Swapping side chains on a minibinder for a Streptomyces DUF6907 protein

The target is a DUF6907 domain-containing protein from Streptomyces: MTVLDDRPVVPVPTSSRQWAFVDRVTGKARIATCMPGCESDHSGDMRTPTFPEDIWCEVLAADVHMPVNTSGYAEDFRVLGVKLSMIPFSRVPAERVPHAVVEVVDDHWMDGLDPDGLATVISTLEQRVQTLRSTHARLVAIRAQHGYGPTA

The starting binder is: GKAIIVKVGRNTLTIYVKDGKLFAKVSGKGKLIVKAKDLSPDIGEVKVIAKSKNKLFEIKQKIRKKFPEVEAAIYRLPDDKFTLVLIIKIKDLQ

This is the structural model for those sequences.
Amino acid sequence: MTVLDDRPVVPVPTSSRQWAFVDRVTGKARIATCMPGCESDHSGDMRTPTFPEDIWCEVLAADVHMPVNTSGYAEDFRVLGVKLSMIPFSRVPAERVPHAVVEVVDDHWMDGLDPDGLATVISTLEQRVQTLRSTHARLVAIRAQHGYGPTA
Amino acid sequence: GKAIIVKVGRNTLTIYVKDGKLFAKVSGKGKLIVKAKDLSPDIGEVKVIAKSKNKLFEIKQKIRKKFPEVEAAIYRLPDDKFTLVLIIKIKDLQ
Repeated sequence: MTVLDDRPVVPVPTSSRQWAFVDRVTGKARIATCMPGCESDHSGDMRTPTFPEDIWCEVLAADVHMPVNTSGYAEDFRVLGVKLSMIPFSRVPAERVPHAVVEVVDDHWMDGLDPDGLATVISTLEQRVQTLRSTHARLVAIRAQHGYGPTA
Repeated sequence: GKAIIVKVGRNTLTIYVKDGKLFAKVSGKGKLIVKAKDLSPDIGEVKVIAKSKNKLFEIKQKIRKKFPEVEAAIYRLPDDKFTLVLIIKIKDLQ
């Protein structure tokens, strides 16, 4: 196999990228088709015989980290990590179609979210933001009463 | 020698060779579980156990970025956990 294929790489299309791998179960060459917009680096999957089920397509949203207290002090955790995922050769049919994945925090995930599922997560979080806003206002008022303000 | 060092959450996974034998350890306050053994004088196996395959995939990608010849596969365990199995040529960490 030549090291380089000189055909131009199509800009990440709205459709899909296709690429070849050696199926580790059968020893035969196969074609994978990415989820549209896939950002995964599949070069390792192309270079070494690969189990088809270990081929994952992902589109990652930017991470947000927040201090989360454990054992007496705060540590930065990725919170509400968001990605789109597809495992095109998964034995689980729902994983073979694009779906959303949300890491709440510290390896606790909402996986397999279809559009309605993700919309429910969004609606729920919007309600919780309103609770946080009212709690923030209450905290400000309580702090002012307790300390007579920060410059007392 | 070389070592594979990967940070994921509160875990630092370290895979290394000492006296021709493969070792793996986890440090930090996370709950990642790791086991290493030699399959032969030349080949070692590391199993990483986690609750979600998303975490194991993240570990796989971090390892293969620096060590692309490491073979990796993710399996479901009966107790709703997952294992990442890494096959490592011991000489590659010498």

All structures and outcomes here are computed predictions, with no binding measurements behind them.

The first mutant puts isoleucine in place of the binder's Lys29, lysine in place of Asn54 and alanine in place of Phe57. Loop residue Lys29 hydrogen-bonds to target Tyr73. In the first helix, Asn54 hydrogen-bonds to target Lys83 and Asp111, and Phe57 lies against target Trp56 and Glu58. The combination is computed to be unfavorable, and no reliable complex emerges. Lysine may be repelled by Lys83, though any of the swaps could be responsible.

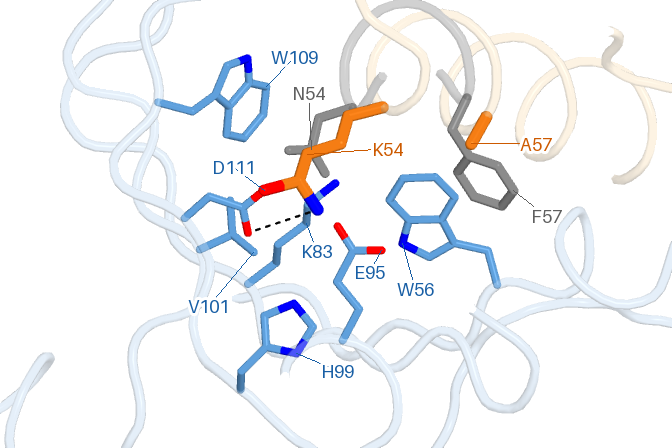
Lys54 and Ala57 near target Trp56, Lys83, Trp109 and Asp111, with old side chains gray, new ones orange and target residues blue. Each close-up shows one of several predicted models, with close polar atoms joined by dashes; the text follows the consensus of the predictions, so the two can differ.

Next come valine in place of Ser52 and glutamate in place of Pro68, both in loops. The serine hydrogen-bonds to target Asp107 and Trp109, and the proline rests on target Arg47. This too is computed to be unfavorable, with the binder's placement uncertain. Valine has no hydroxyl to offer, and losing proline may loosen its loop.

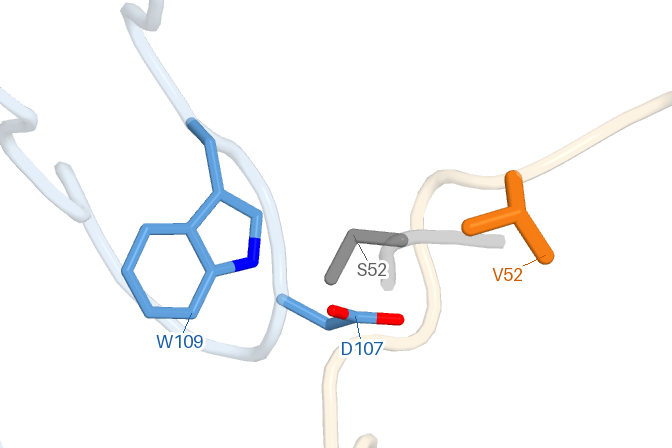
Valine at 52, overlaid on the earlier pose, with target Asp107 and Trp109.

Another mutant has glutamate in place of Lys60 and lysine in place of Gln61. These helix residues only graze the target, Lys60 at Asp45 and Asp54, Gln61 at Asp41. The pair is computed to be unfavorable and yields no dependable model. A glutamate facing two aspartates is a plausible cause.

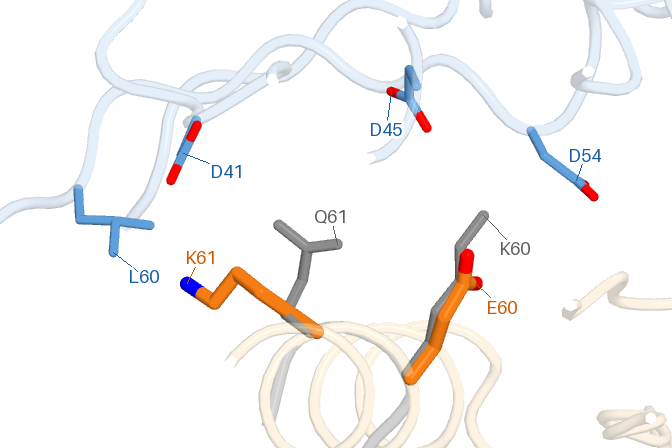
Glu60 and Lys61, overlaid on the earlier pose, with target Asp41, Asp45 and Asp54.

Now asparagine goes in place of both Ser52, beside target Asp107 and Trp109, and Phe57, against target Trp56 and Glu58. The result is computed to be strongly favorable, and it becomes the best design so far. Asn57 still lies on Trp56 and adds a hydrogen bond to target Glu58, so an amide probably suits this half-aromatic, half-acidic spot better than a phenyl ring. Asn52 stays against Trp109 without the serine's hydrogen bonds, and binder Lys55 eases off Asp107. The two swaps' shares cannot be separated.

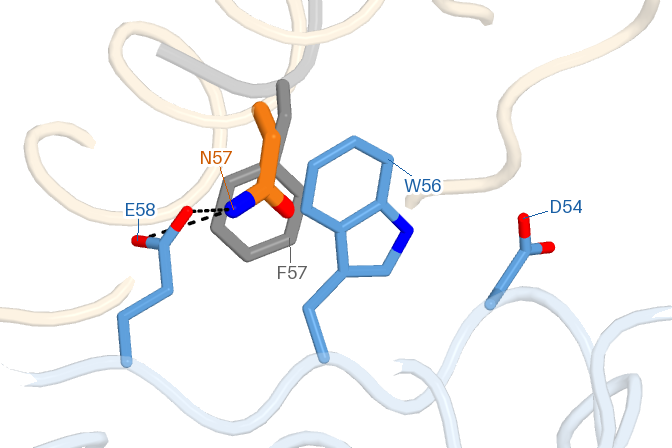
Asparagine replacing Phe57, with target Asp54, Trp56 and Glu58.

On that background, phenylalanine goes in place of Lys55, which skims target Asp107 and Trp109, and isoleucine in place of Asn57, the partner of target Trp56 and Glu58. This is computed to be strongly unfavorable, leaving no trustworthy pose. Both swaps put hydrocarbon near carboxylates, and isoleucine cannot make the amide's hydrogen bond.

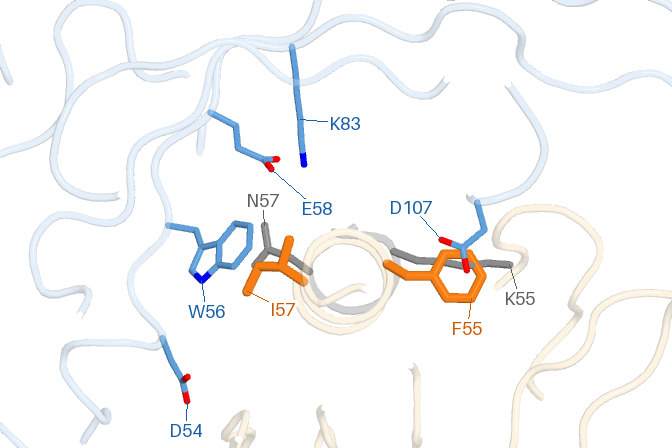
Phe55 and Ile57 with target Trp56, Glu58, Lys83 and Asp107.

The next mutant carries arginine in place of Lys29, glutamine in place of Asn52 and alanine in place of Glu71. Lys29 now bonds to target Tyr73 and Glu75, Asn52 touches target Trp109, and Glu71, on a strand, meets target Thr48. Together they are computed to be unfavorable. Arg29 keeps the salt bridge and lies against Tyr73 without hydrogen-bonding to it, Gln52 reaches Asp107 as well as Trp109, and Ala71 hardly reaches Thr48. The losses may matter, but with small gains elsewhere, the contacts give no clear answer.

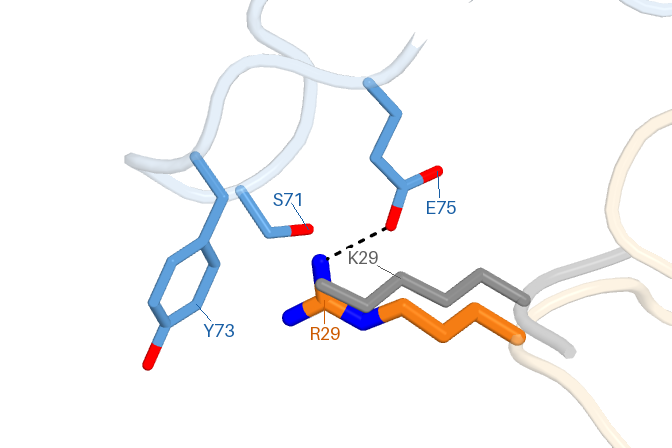
Arginine replacing Lys29, with target Ser71, Tyr73 and Glu75.

In the helix again, serine goes in place of Asn57, which contacts target Trp56 and Glu58, and arginine in place of the binder's own Glu58, which forms a salt bridge with target Arg78. The mutant is computed to be strongly unfavorable, and its docking is unresolved. Arginine facing arginine would turn attraction into repulsion, and serine may be too short to do asparagine's job.

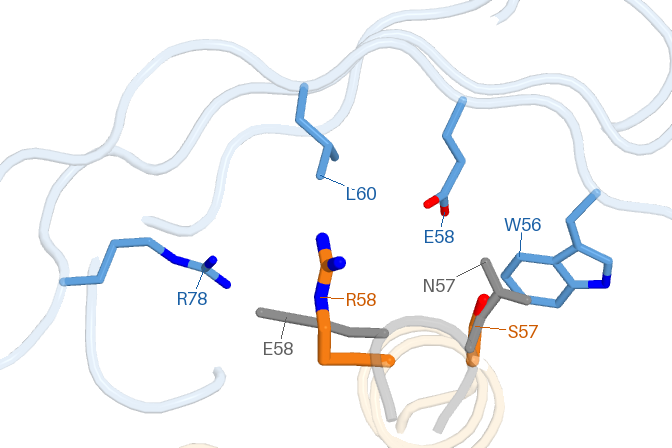
Binder Ser57 and Arg58 with target Trp56, Glu58 and Arg78.

Arginine in place of Lys29, next to target Tyr73 and Glu75, returns with tyrosine in place of Glu69, a loop residue salt-bridged to target Arg47. The effect is computed to be about neutral, and neither swap is kept. Arg29 retains both of lysine's bonds and adds packing against Tyr73, while Tyr69 leans on Arg47 without the charge pairing. A gain and a loss may be cancelling.

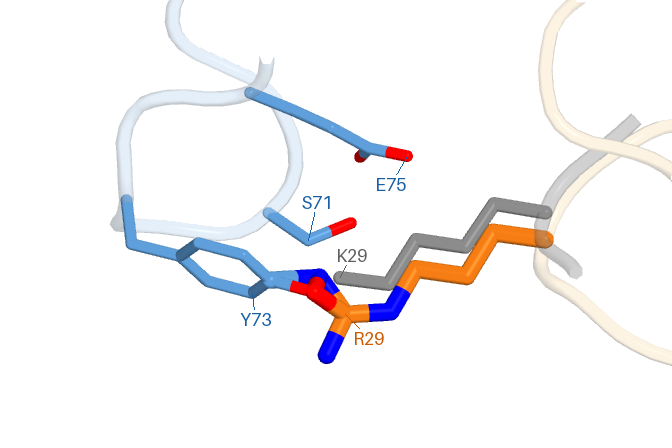
Arg29 in this mutant, with target Ser71, Tyr73 and Glu75.

Then phenylalanine goes in place of binder Glu58, the partner of target Arg78, and alanine in place of Pro68, which sits on target Arg47. Computed to be strongly unfavorable, the mutant has no convincing bound position. The salt bridge is necessarily gone, and alanine offers less surface and rigidity than proline.

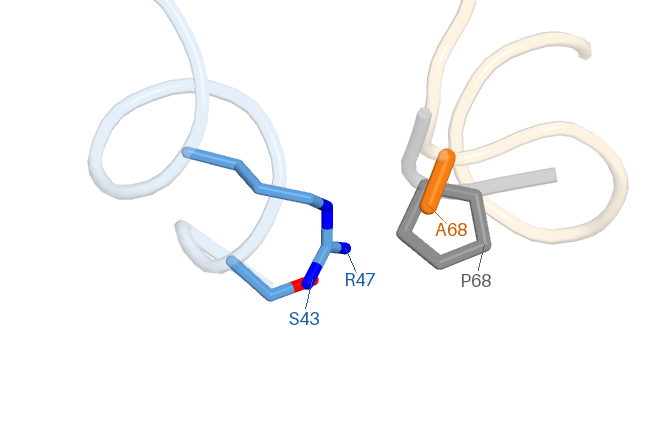
Alanine replacing Pro68, with target Ser43 and Arg47.

A further mutant has leucine in place of Asn52, aspartate in place of Glu58 and lysine in place of Glu71, positions that contact target Trp109, Arg78 and Thr48 respectively. It is computed to be strongly unfavorable, again without a credible complex. Aspartate keeps the charge but may fall short of Arg78, although the nonpolar leucine or the reversed charge at 71 could equally be at fault.

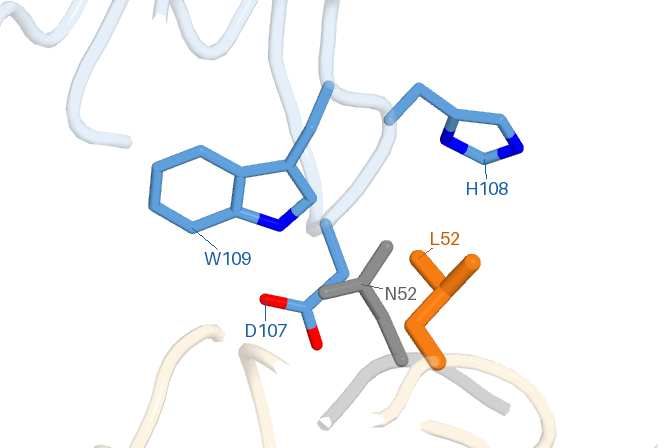
Leucine replacing Asn52, with target Asp107, His108 and Trp109.

Next are arginine in place of Asn54 and alanine in place of Asn57. Asn54 sits against target Trp56 and Trp109 while bonding to Lys83 and Asp111, and Asn57 spans target Trp56 and Glu58. Replacing both is computed to be strongly unfavorable, and the binder finds no clear seat. A long cation probably fits poorly beside Lys83, and alanine gives up the hydrogen bond at 57.

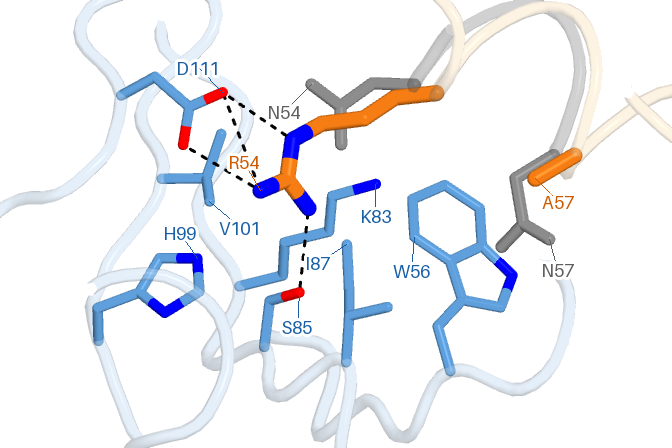
Arg54 and Ala57 with target Trp56, Lys83, Val101 and Asp111.

Another combination puts lysine in place of Arg10, proline in place of Glu58 and methionine in place of Lys60. Loop residue Arg10 contacts target Glu75 and Phe77, binder Glu58 pairs with target Arg78, and Lys60 hydrogen-bonds to the backbone of target Asp54. The outcome is computed to be strongly unfavorable, with no pose worth interpreting. Proline is the obvious suspect, since it removes the charge and tends to break helices, but methionine also forfeits a bond.

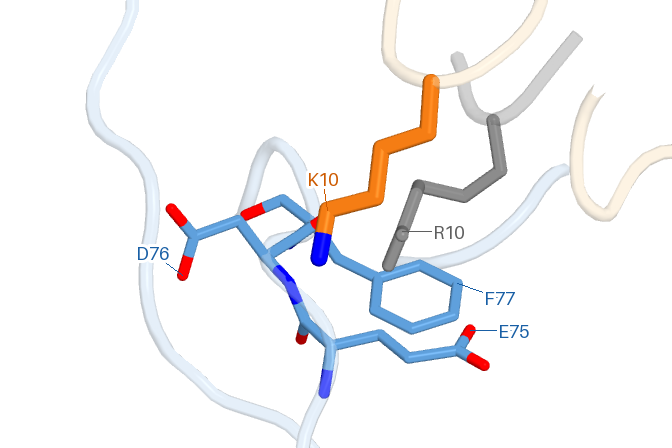
Lysine at 10, overlaid on the earlier pose, with target Glu75, Asp76 and Phe77.

Arginine now goes in place of both Lys29, bonded to target Tyr73 and Glu75, and Lys53, a helix residue that lies on target Trp56 and pairs with Glu95. This is computed to be favorable, and both swaps join the best design so far. Arg29 keeps lysine's bonds, packs against Tyr73 and adds a hydrogen bond to target Thr70. Arg53 keeps the same partners, and binder Pro68 picks up target Ser43. The flat guanidinium group plausibly suits sites that combine a ring and an acid. Arg29 brought no net gain in its earlier pairings, however, so it cannot be credited alone.

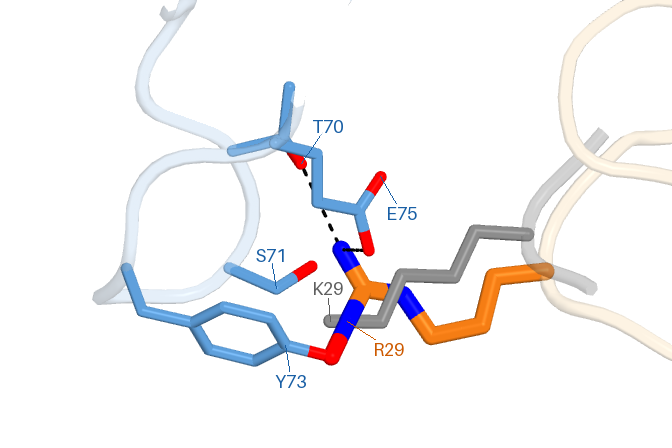
Arg29 with target Thr70, Ser71, Tyr73 and Glu75.

From there, glutamine goes in place of Asn54, amid target Trp56, Lys83, Trp109 and Asp111, and serine in place of Ala73, a strand residue against target Phe51. These modest swaps are computed to be strongly unfavorable. Gln54 keeps all its partners and adds target Val101, but Ser73 only brushes Phe51. Binder Arg64 also loses its hydrogen bond to target Thr48, and Pro68 leaves Ser43. A hydroxyl may be unwelcome at the phenyl ring, or the longer amide may nudge the binder out of position.

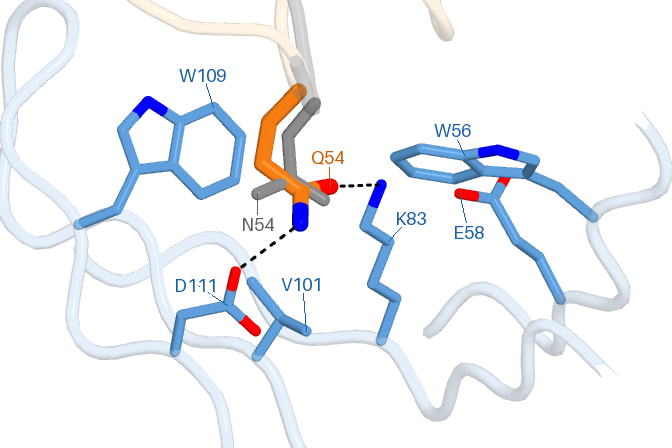
Glutamine replacing Asn54, with target Trp56, Lys83, Val101, Trp109 and Asp111.

The next mutant has asparagine in place of Arg10, glutamine in place of Arg64 and aspartate in place of Glu69. Arg10 at this point contacts target Thr70, Phe77 and Asp106. Helix residue Arg64 bonds to target Gly44, Asp45 and Thr48, and Glu69 pairs with target Arg47. The set is computed to be strongly favorable and is carried forward. Asn10 keeps only Phe77, Gln64 only rests on Gly44, and Asp69 preserves the salt bridge. Meanwhile binder Lys60 takes up Asp45, and Gln61 hydrogen-bonds to target Ser40 and the backbone of Trp56. Since the swapped residues themselves lose contacts, the likely explanation is that shorter side chains let the helix settle better.

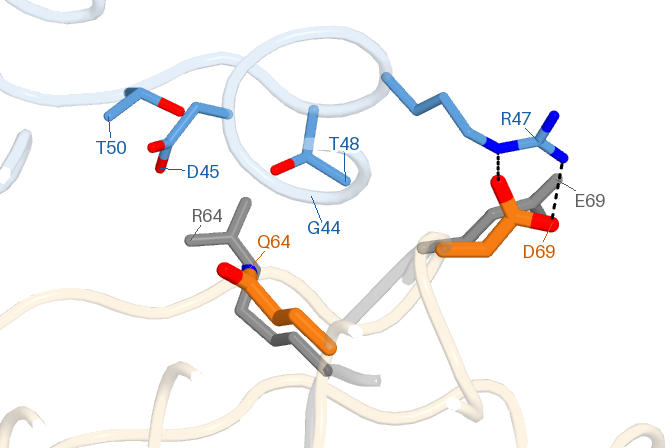
Gln64 and Asp69 with target Gly44, Asp45, Arg47 and Thr48.

That mutant is the best overall, with a confidently modelled interface and a large predicted improvement over the start: GKAIIVKVGNNTLTIYVKDGKLFAKVSGRGKLIVKAKDLSPDIGEVKVIAKNRNKLNEIKQKIQKKFPDVEAAIYRLPDDKFTLVLIIKIKDLQ

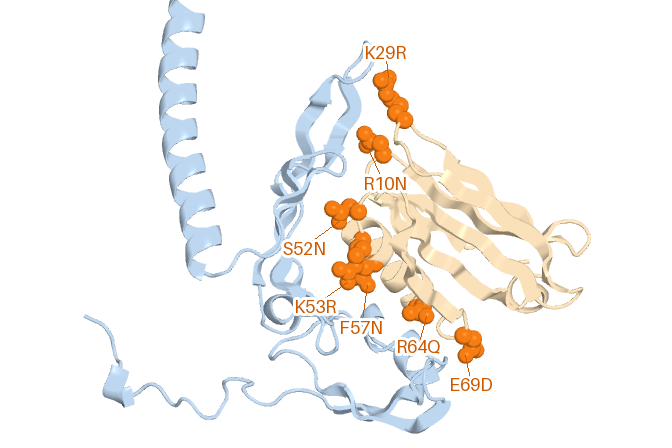
The final complex, target pale blue and binder pale orange, with side chains changed from the start as orange spheres.

The predictions favor a polar helix laid across the target's Trp56 and Trp109. On the binder, that means asparagine at 54 to bridge target Lys83 and Asp111, asparagine at 57 for target Trp56 and Glu58, glutamate at 58 for target Arg78, and lysine at 60 for target Asp45 and Asp54. Arginines at 29 and 53 suit the target's ring-and-acid pairs, Tyr73 with Glu75 and Trp56 with Glu95. Around these, the favored binder has compact amides at 10, 52 and 64, proline at 68 and aspartate at 69 against target Arg47, and alanine at 73 against target Phe51.

The predictions argue against nonpolar swaps at 52 or 57, longer side chains at 54, any of the tested replacements for binder Glu58, and charges that face their own kind. Because every mutant changes several residues, these preferences remain inferences from combinations.